The starting design is a 94-residue minibinder that lays two helices and their connecting loop against a YbaB/EbfC family DNA-binding protein from Microbacterium.

Target sequence: MPLDPEESLAQIERDVRQSADRAAKMPAFEATVSAIRGAAWSAARDVYVQVDSTGRVQTLRLGETALARGAQRLASDILATIVSAEKNAHAATIDAVSELLGDDDPITEQLRSTDTPDTFERASNDREHRP

Starting binder sequence: SDEGVLKMISKLREYMAANRKLMREMLKSRRPRPDLGPLFTMVANIFAAEGIAAVAANIDYLFYPTKNNPALKKKVEELKREFEEYVKEIKAAI

In silico complex, binder last:
Amino acid sequence: MPLDPEESLAQIERDVRQSADRAAKMPAFEATVSAIRGAAWSAARDVYVQVDSTGRVQTLRLGETALARGAQRLASDILATIVSAEKNAHAATIDAVSELLGDDDPITEQLRSTDTPDTFERASNDREHRP
Amino acid sequence: SDEGVLKMISKLREYMAANRKLMREMLKSRRPRPDLGPLFTMVANIFAAEGIAAVAANIDYLFYPTKNNPALKKKVEELKREFEEYVKEIKAAI
């Protein structure tokens, strides 16, 4: 029932190696996450939005036809495009972190469970009601 | 064996040191990019939970093979105090 000393030692040695490997990857992780951009175009392809990995808008570009559609419709299109860009940034973050740390790394798993409007716990926990 | 216990103590110390370093690197990354602070804090919390759980389990285990060896038992007690400081440091850093 208690851990075998030899098995416990082997497990700790693996944990030390894993921690060292993760530490060695932290500069790359920081650079990767800092460089992530998610981009999207509106359906009419006249609104372009780019966001960073946290969803902050970095770029907003409007084409001539976007300006002609009226303020209410344009605002709606911009908001929808931001949502699309956020989803793309989140997916790109997960992909990049999974490639760097592995699909089964707890960091990768945690990222999959957060930060999208449909799955983010703060914005929508309705999926957490039992299926 | 006595040598096995000493090796385990040494490895647990090494693990705590490695995990401290990792936590410091993640928390340093928050400073130049405060917009990424929540992400790096999430990562730091995951590393902290893993580190605390691993060391706690192994320290408790070490008391069994050392119960009749006062010198080794004293070393495990020292490790436990070091672990308690490690937990305090980790929780304060978050």

The binder's first helix follows a helical stretch of the target, from target L9 and I12 past V16 to M26 and E30. The loop passes target S34, and the second helix runs back across target F29 and I107, with binder E50 forming a salt bridge to target R22. Below, residues belong to the binder unless identified as the target's. All structures and changes in binding are computed predictions, not laboratory measurements. Each variant is built on the best design so far, called the baseline, and compared with it.

Our model suggests that E14W does not affect recognition of the target. This first-helix position rests against target V16, whether it holds glutamate or tryptophan. The large ring finds no additional partner, and the baseline keeps E14.

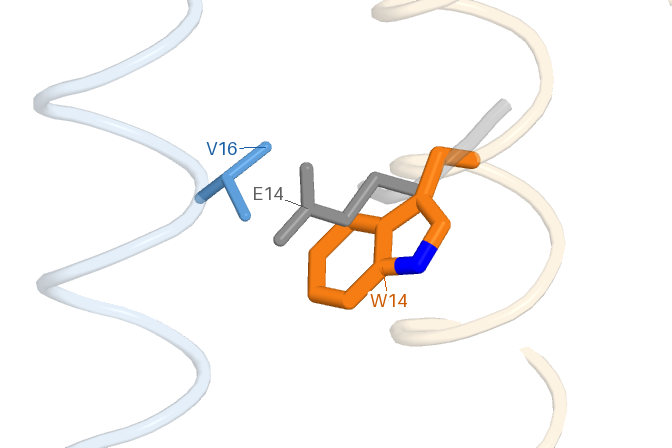
E14W beside target V16, with the old side chain in gray, the new one in orange and target residues in blue. These views use one predicted model apiece and draw its polar contacts as dashes; only those that persist from model to model count as bonds in the text.

The complex formed with the binder bearing E50P is predicted to be far looser than the baseline's. The salt bridge from the second helix to target R22 is removed, and the binder can no longer be placed reliably. Proline also lacks the backbone NH that a helix uses for hydrogen bonding, so lost charge, a distorted helix or both could be responsible.

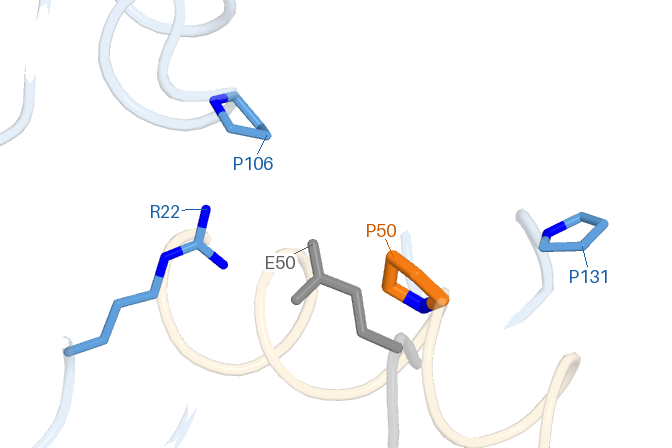
E50P with target R22, P106 and P131.

If L22E+Y61M is adopted, the baseline is expected to remain the better binder. L22 in the first helix lies against target R22, A23 and M26, while Y61 in the second meets target P2. The variant has no dependable docking arrangement. Putting a charge into the largely nonpolar patch around L22 is a plausible cost, but the two edits cannot be separated.

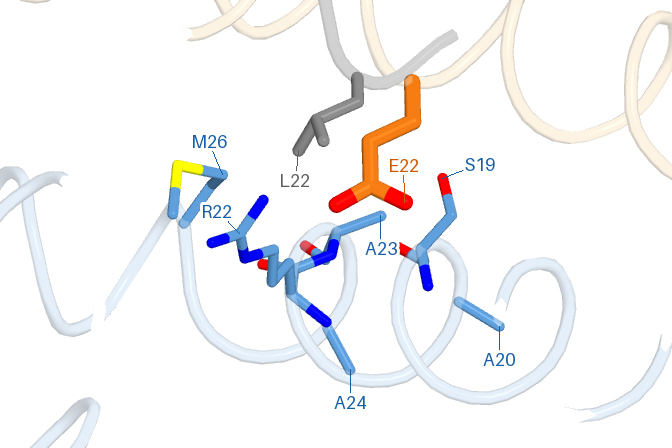
L22E, with the variant laid onto the earlier design's pose, among target S19, A20, R22, A23, A24 and M26.

With E25S, the modelled binder appears to hold the target just as tightly. E25 in the first helix leans on target M26, which the shorter serine only grazes. That contact seems to contribute little, and the edit is not retained.

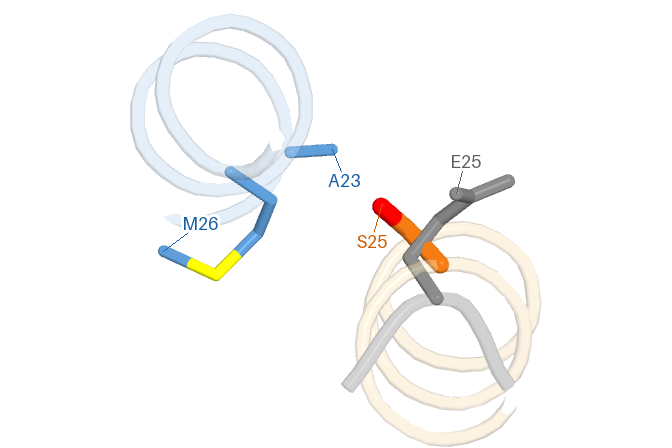
E25S near target A23 and M26.

The prediction for E14R is a probable impairment. Glutamate sits against target V16, whereas the arginine variant yields no trustworthy placement. Since tryptophan is tolerated in this same baseline, the trouble may lie in adding a positive charge more than in losing a negative one.

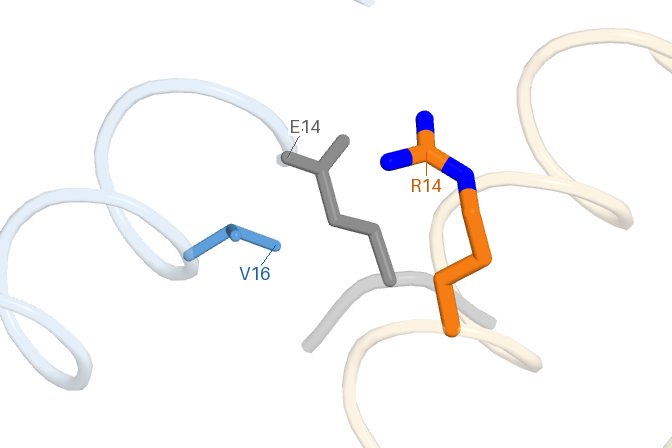
E14R beside target V16.

The K11A variant, set against the baseline, is predicted to be a stronger binder. Lysine stretches from the first helix across target L9 and E13, while alanine settles against target I12. A small, helix-favoring side chain may fit this nonpolar surface more comfortably than a long, charged one. K11A enters the baseline.

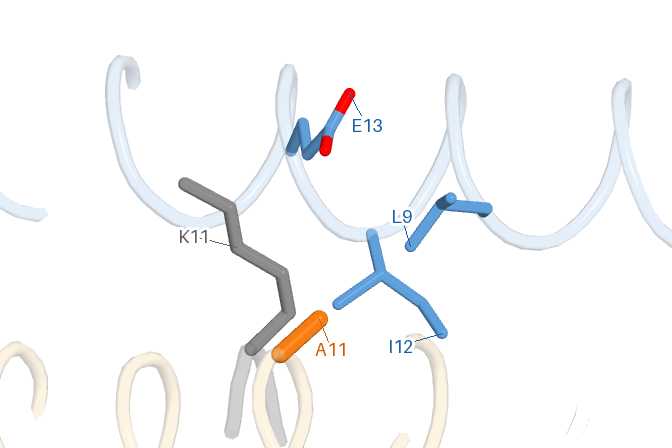
K11A with target L9, I12 and E13.

Our model suggests that E14Y hinders recognition of the target. Tyrosine still meets target V16, but the binder shifts. L39 and I46 pick up target F29 and Q110, respectively, while S29 leaves target E30. Accommodating the ring may disturb the fit farther along the helix.

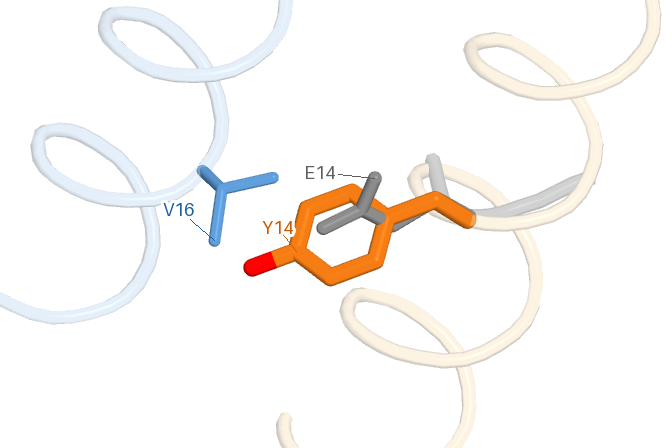
E14Y beside target V16, with the old binder laid onto the new pose.

The computed complex with E25K+E50Y is likely far looser than with the baseline. K25 gives up target M26 and only brushes target A23. Y50 lies against target P106 and I107, removing a negative charge near target D105 but sacrificing the salt bridge to target R22. Together with E50P and the harmless E25S, this points toward the lost bridge, although a cost from K25 cannot be excluded.

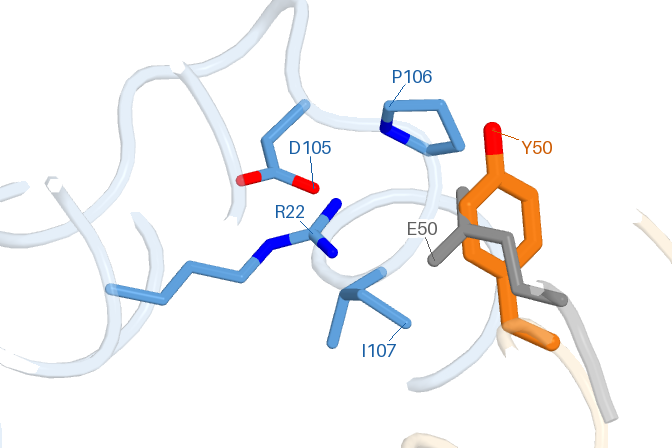
E50Y among target R22, D105, P106 and I107.

If L36Y goes ahead, the baseline is predicted to be the better binder of the two. In the baseline, this loop leucine contacts target V33, whereas tyrosine lies against the more polar target S34 and T54. Giving up a nonpolar partner may explain the decline, and L36 stays.

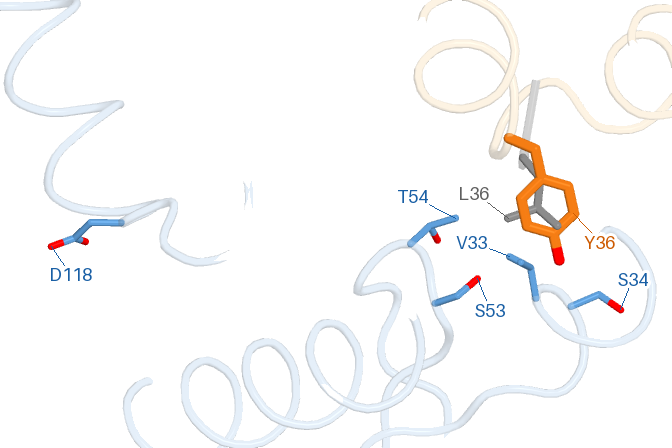
L36Y with target V33, S34, S53, T54 and D118.

With E14W, now on the baseline containing K11A, the binder is predicted to bind less tightly. Contact with target V16 persists, but the binder moves and, as with E14Y, S29 parts from target E30. L22 also trades target R22 for target A20. An edit that is neutral in one background can be costly in another, here perhaps because A11, a helical turn away, changes how a bulky ring is accommodated.

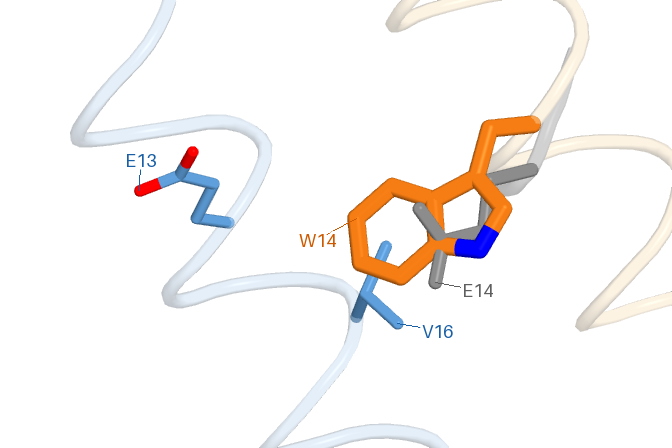
E14W near target E13 and V16.

For P32N, the model indicates a probable improvement. Proline at the end of the first helix scarcely reaches target E30. Asparagine rests against it and forms a hydrogen bond, as suits an amide facing a carboxylate. Nearby, D35 gains a backbone hydrogen bond with target R56. These polar links plausibly secure the turn into the loop, and P32N is carried forward.

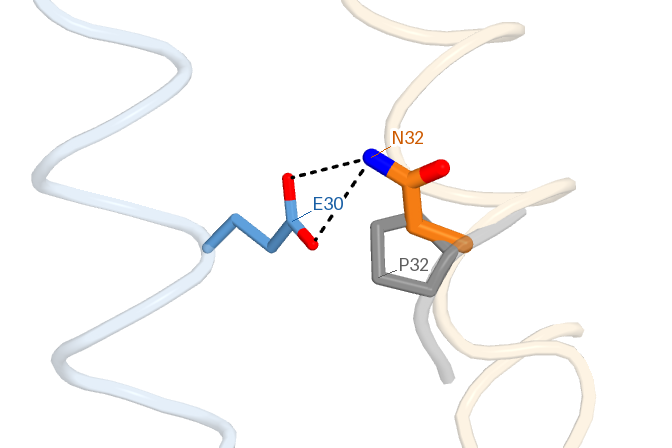
P32N beside target E30.

Compared with the baseline, the M26V variant is a stronger binder in the model. Both side chains reach from the first helix to the target's own M26, so the contacts do not explain the gain. The shorter valine has less flexibility to lose on binding, but that reason is conjecture. M26V joins the baseline.

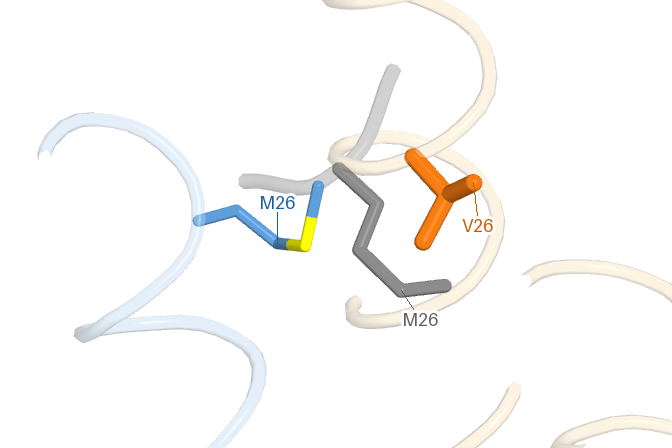
Binder edit M26V beside target M26.

Our model suggests that T41G+N45E leaves recognition of the target unchanged. Neither second-helix position makes a lasting target contact before or after editing. D35 no longer sits close to the like-charged target D52, with no evident benefit, and the pair is set aside.

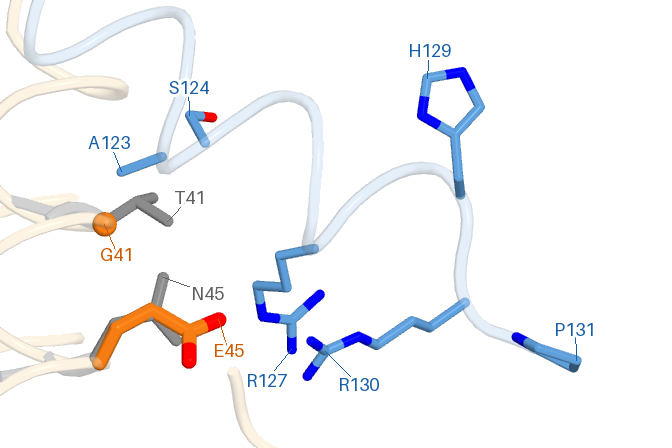
T41G+N45E with target A123, S124, R127, H129, R130 and P131.

The complex bearing L12A is predicted to be about as tight as the baseline's. Leucine in the first helix presses on target I12, which alanine hardly reaches. N58 also loses that partner, but Y15 gains it, possibly compensating. The baseline keeps L12.

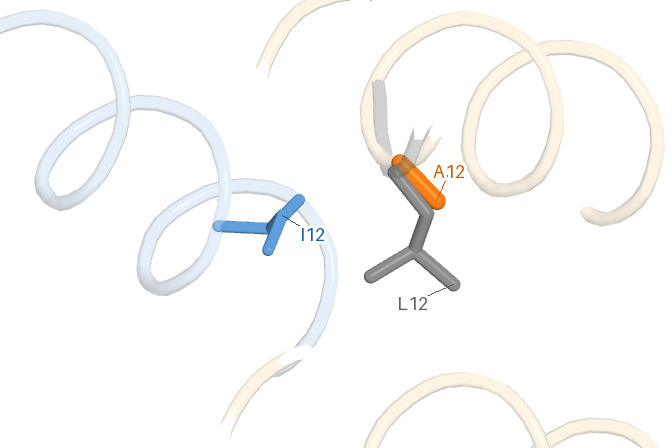
L12A beside target I12.

If F47Y+P65L is introduced, the baseline is expected to be outperformed. Both edits lie in the second helix. F47 contacts target R22, L100 and L101, whereas Y47 keeps target R22, lies along target D105, P106 and I107, and hydrogen bonds to that aspartate. P65 has no consistent partner, but L65 reaches target P5, as M8 now does too. Tyrosine's hydroxyl and leucine's nonpolar, helix-friendly character could each help, and neither can be credited alone. Both are carried forward.

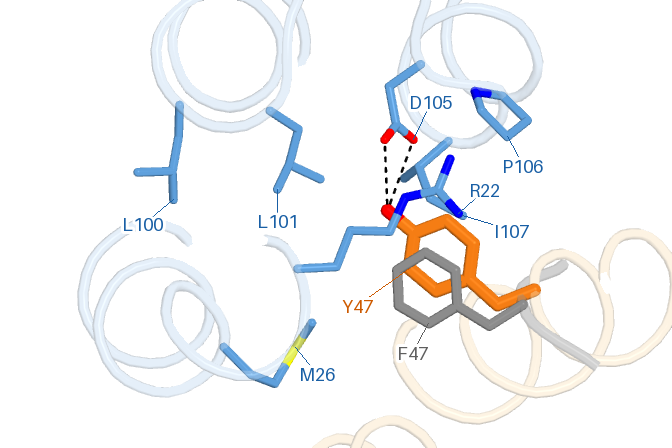
F47Y among target R22, M26, L100, L101, D105, P106 and I107.

With G4E+K21E, the binder appears in the model to bind just as tightly. Neither original first-helix residue engages the target steadily. E4 meets target P5 but brings its charge near target E6, while E21 merely skims target A23. Small gains and costs may cancel, and the baseline stands.

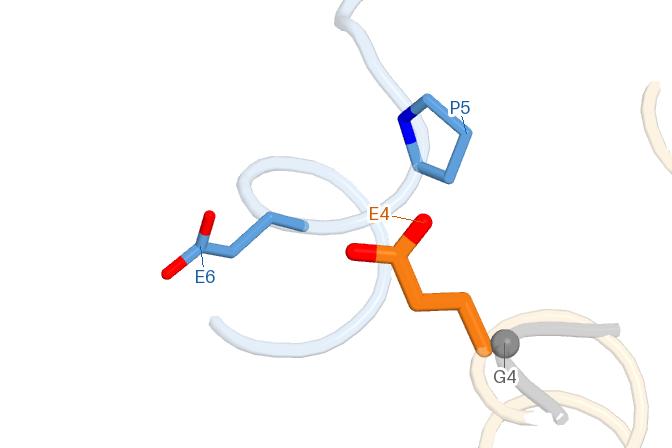
G4E with target P5 and E6.

L36K is predicted to make little difference. Leucine here touches target V33 and S34, and lysine touches target V33 and T54, while R33 gains a salt bridge to target E30. Lysine's hydrocarbon stem may stand in for leucine, preserving the valine contact that tyrosine loses. The edit is not retained.

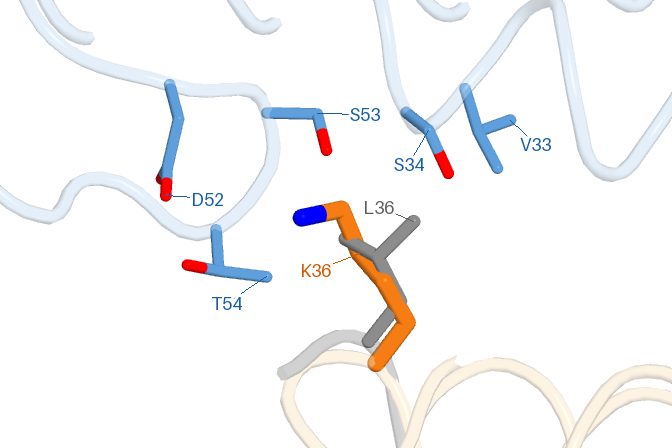
L36K with target V33, S34, D52, S53 and T54.

The best design overall carries K11A+M26V+P32N+F47Y+P65L. It is predicted to bind far better than the starting design, and its interface is modelled with confidence.

Final binder sequence: SDEGVLKMISALREYMAANRKLMREVLKSRRNRPDLGPLFTMVANIYAAEGIAAVAANIDYLFYLTKNNPALKKKVEELKREFEEYVKEIKAAI

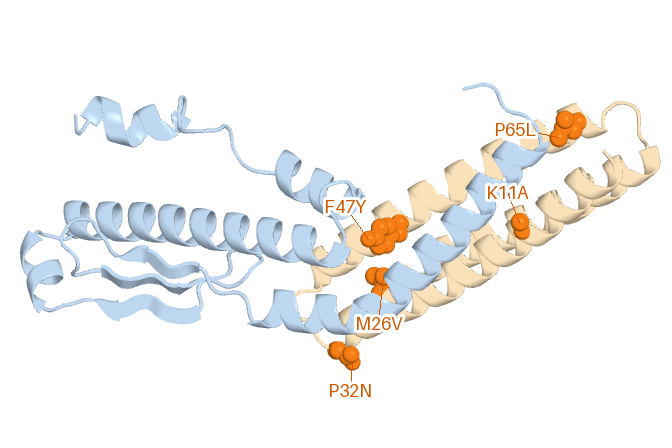
The whole final complex, with the target in pale blue, the binder in pale orange and side chains that differ from the start as orange spheres.

Against this target, the predictions favor a long nonpolar contact surface secured by well-placed polar groups. In the first helix, M8, A11 and L12 gather around target I12, L22 covers target R22 and A23, and V26 meets target M26. A small side chain is preferred at position 11 and a compact nonpolar one at 26, while positions 12 and 25 tolerate shortening. In the second helix, L39, F40, V43 and I46 cover the patch around target F29 and I107. Loop position 36 suits a side chain with an aliphatic stretch that reaches target V33.

The favored polar partners are glutamate at 50 for target R22 and asparagine at 32 for target E30. Tyrosine at 47, bonding to target D105, is favored together with leucine at 65, resting on target P5. The predictions argue against proline at 50 or otherwise giving up its salt bridge, against the L22E+Y61M pair, and against tyrosine at 36. Position 14 is best left as glutamate among the residues tried, avoiding arginine and, once A11 is present, bulky aromatic rings.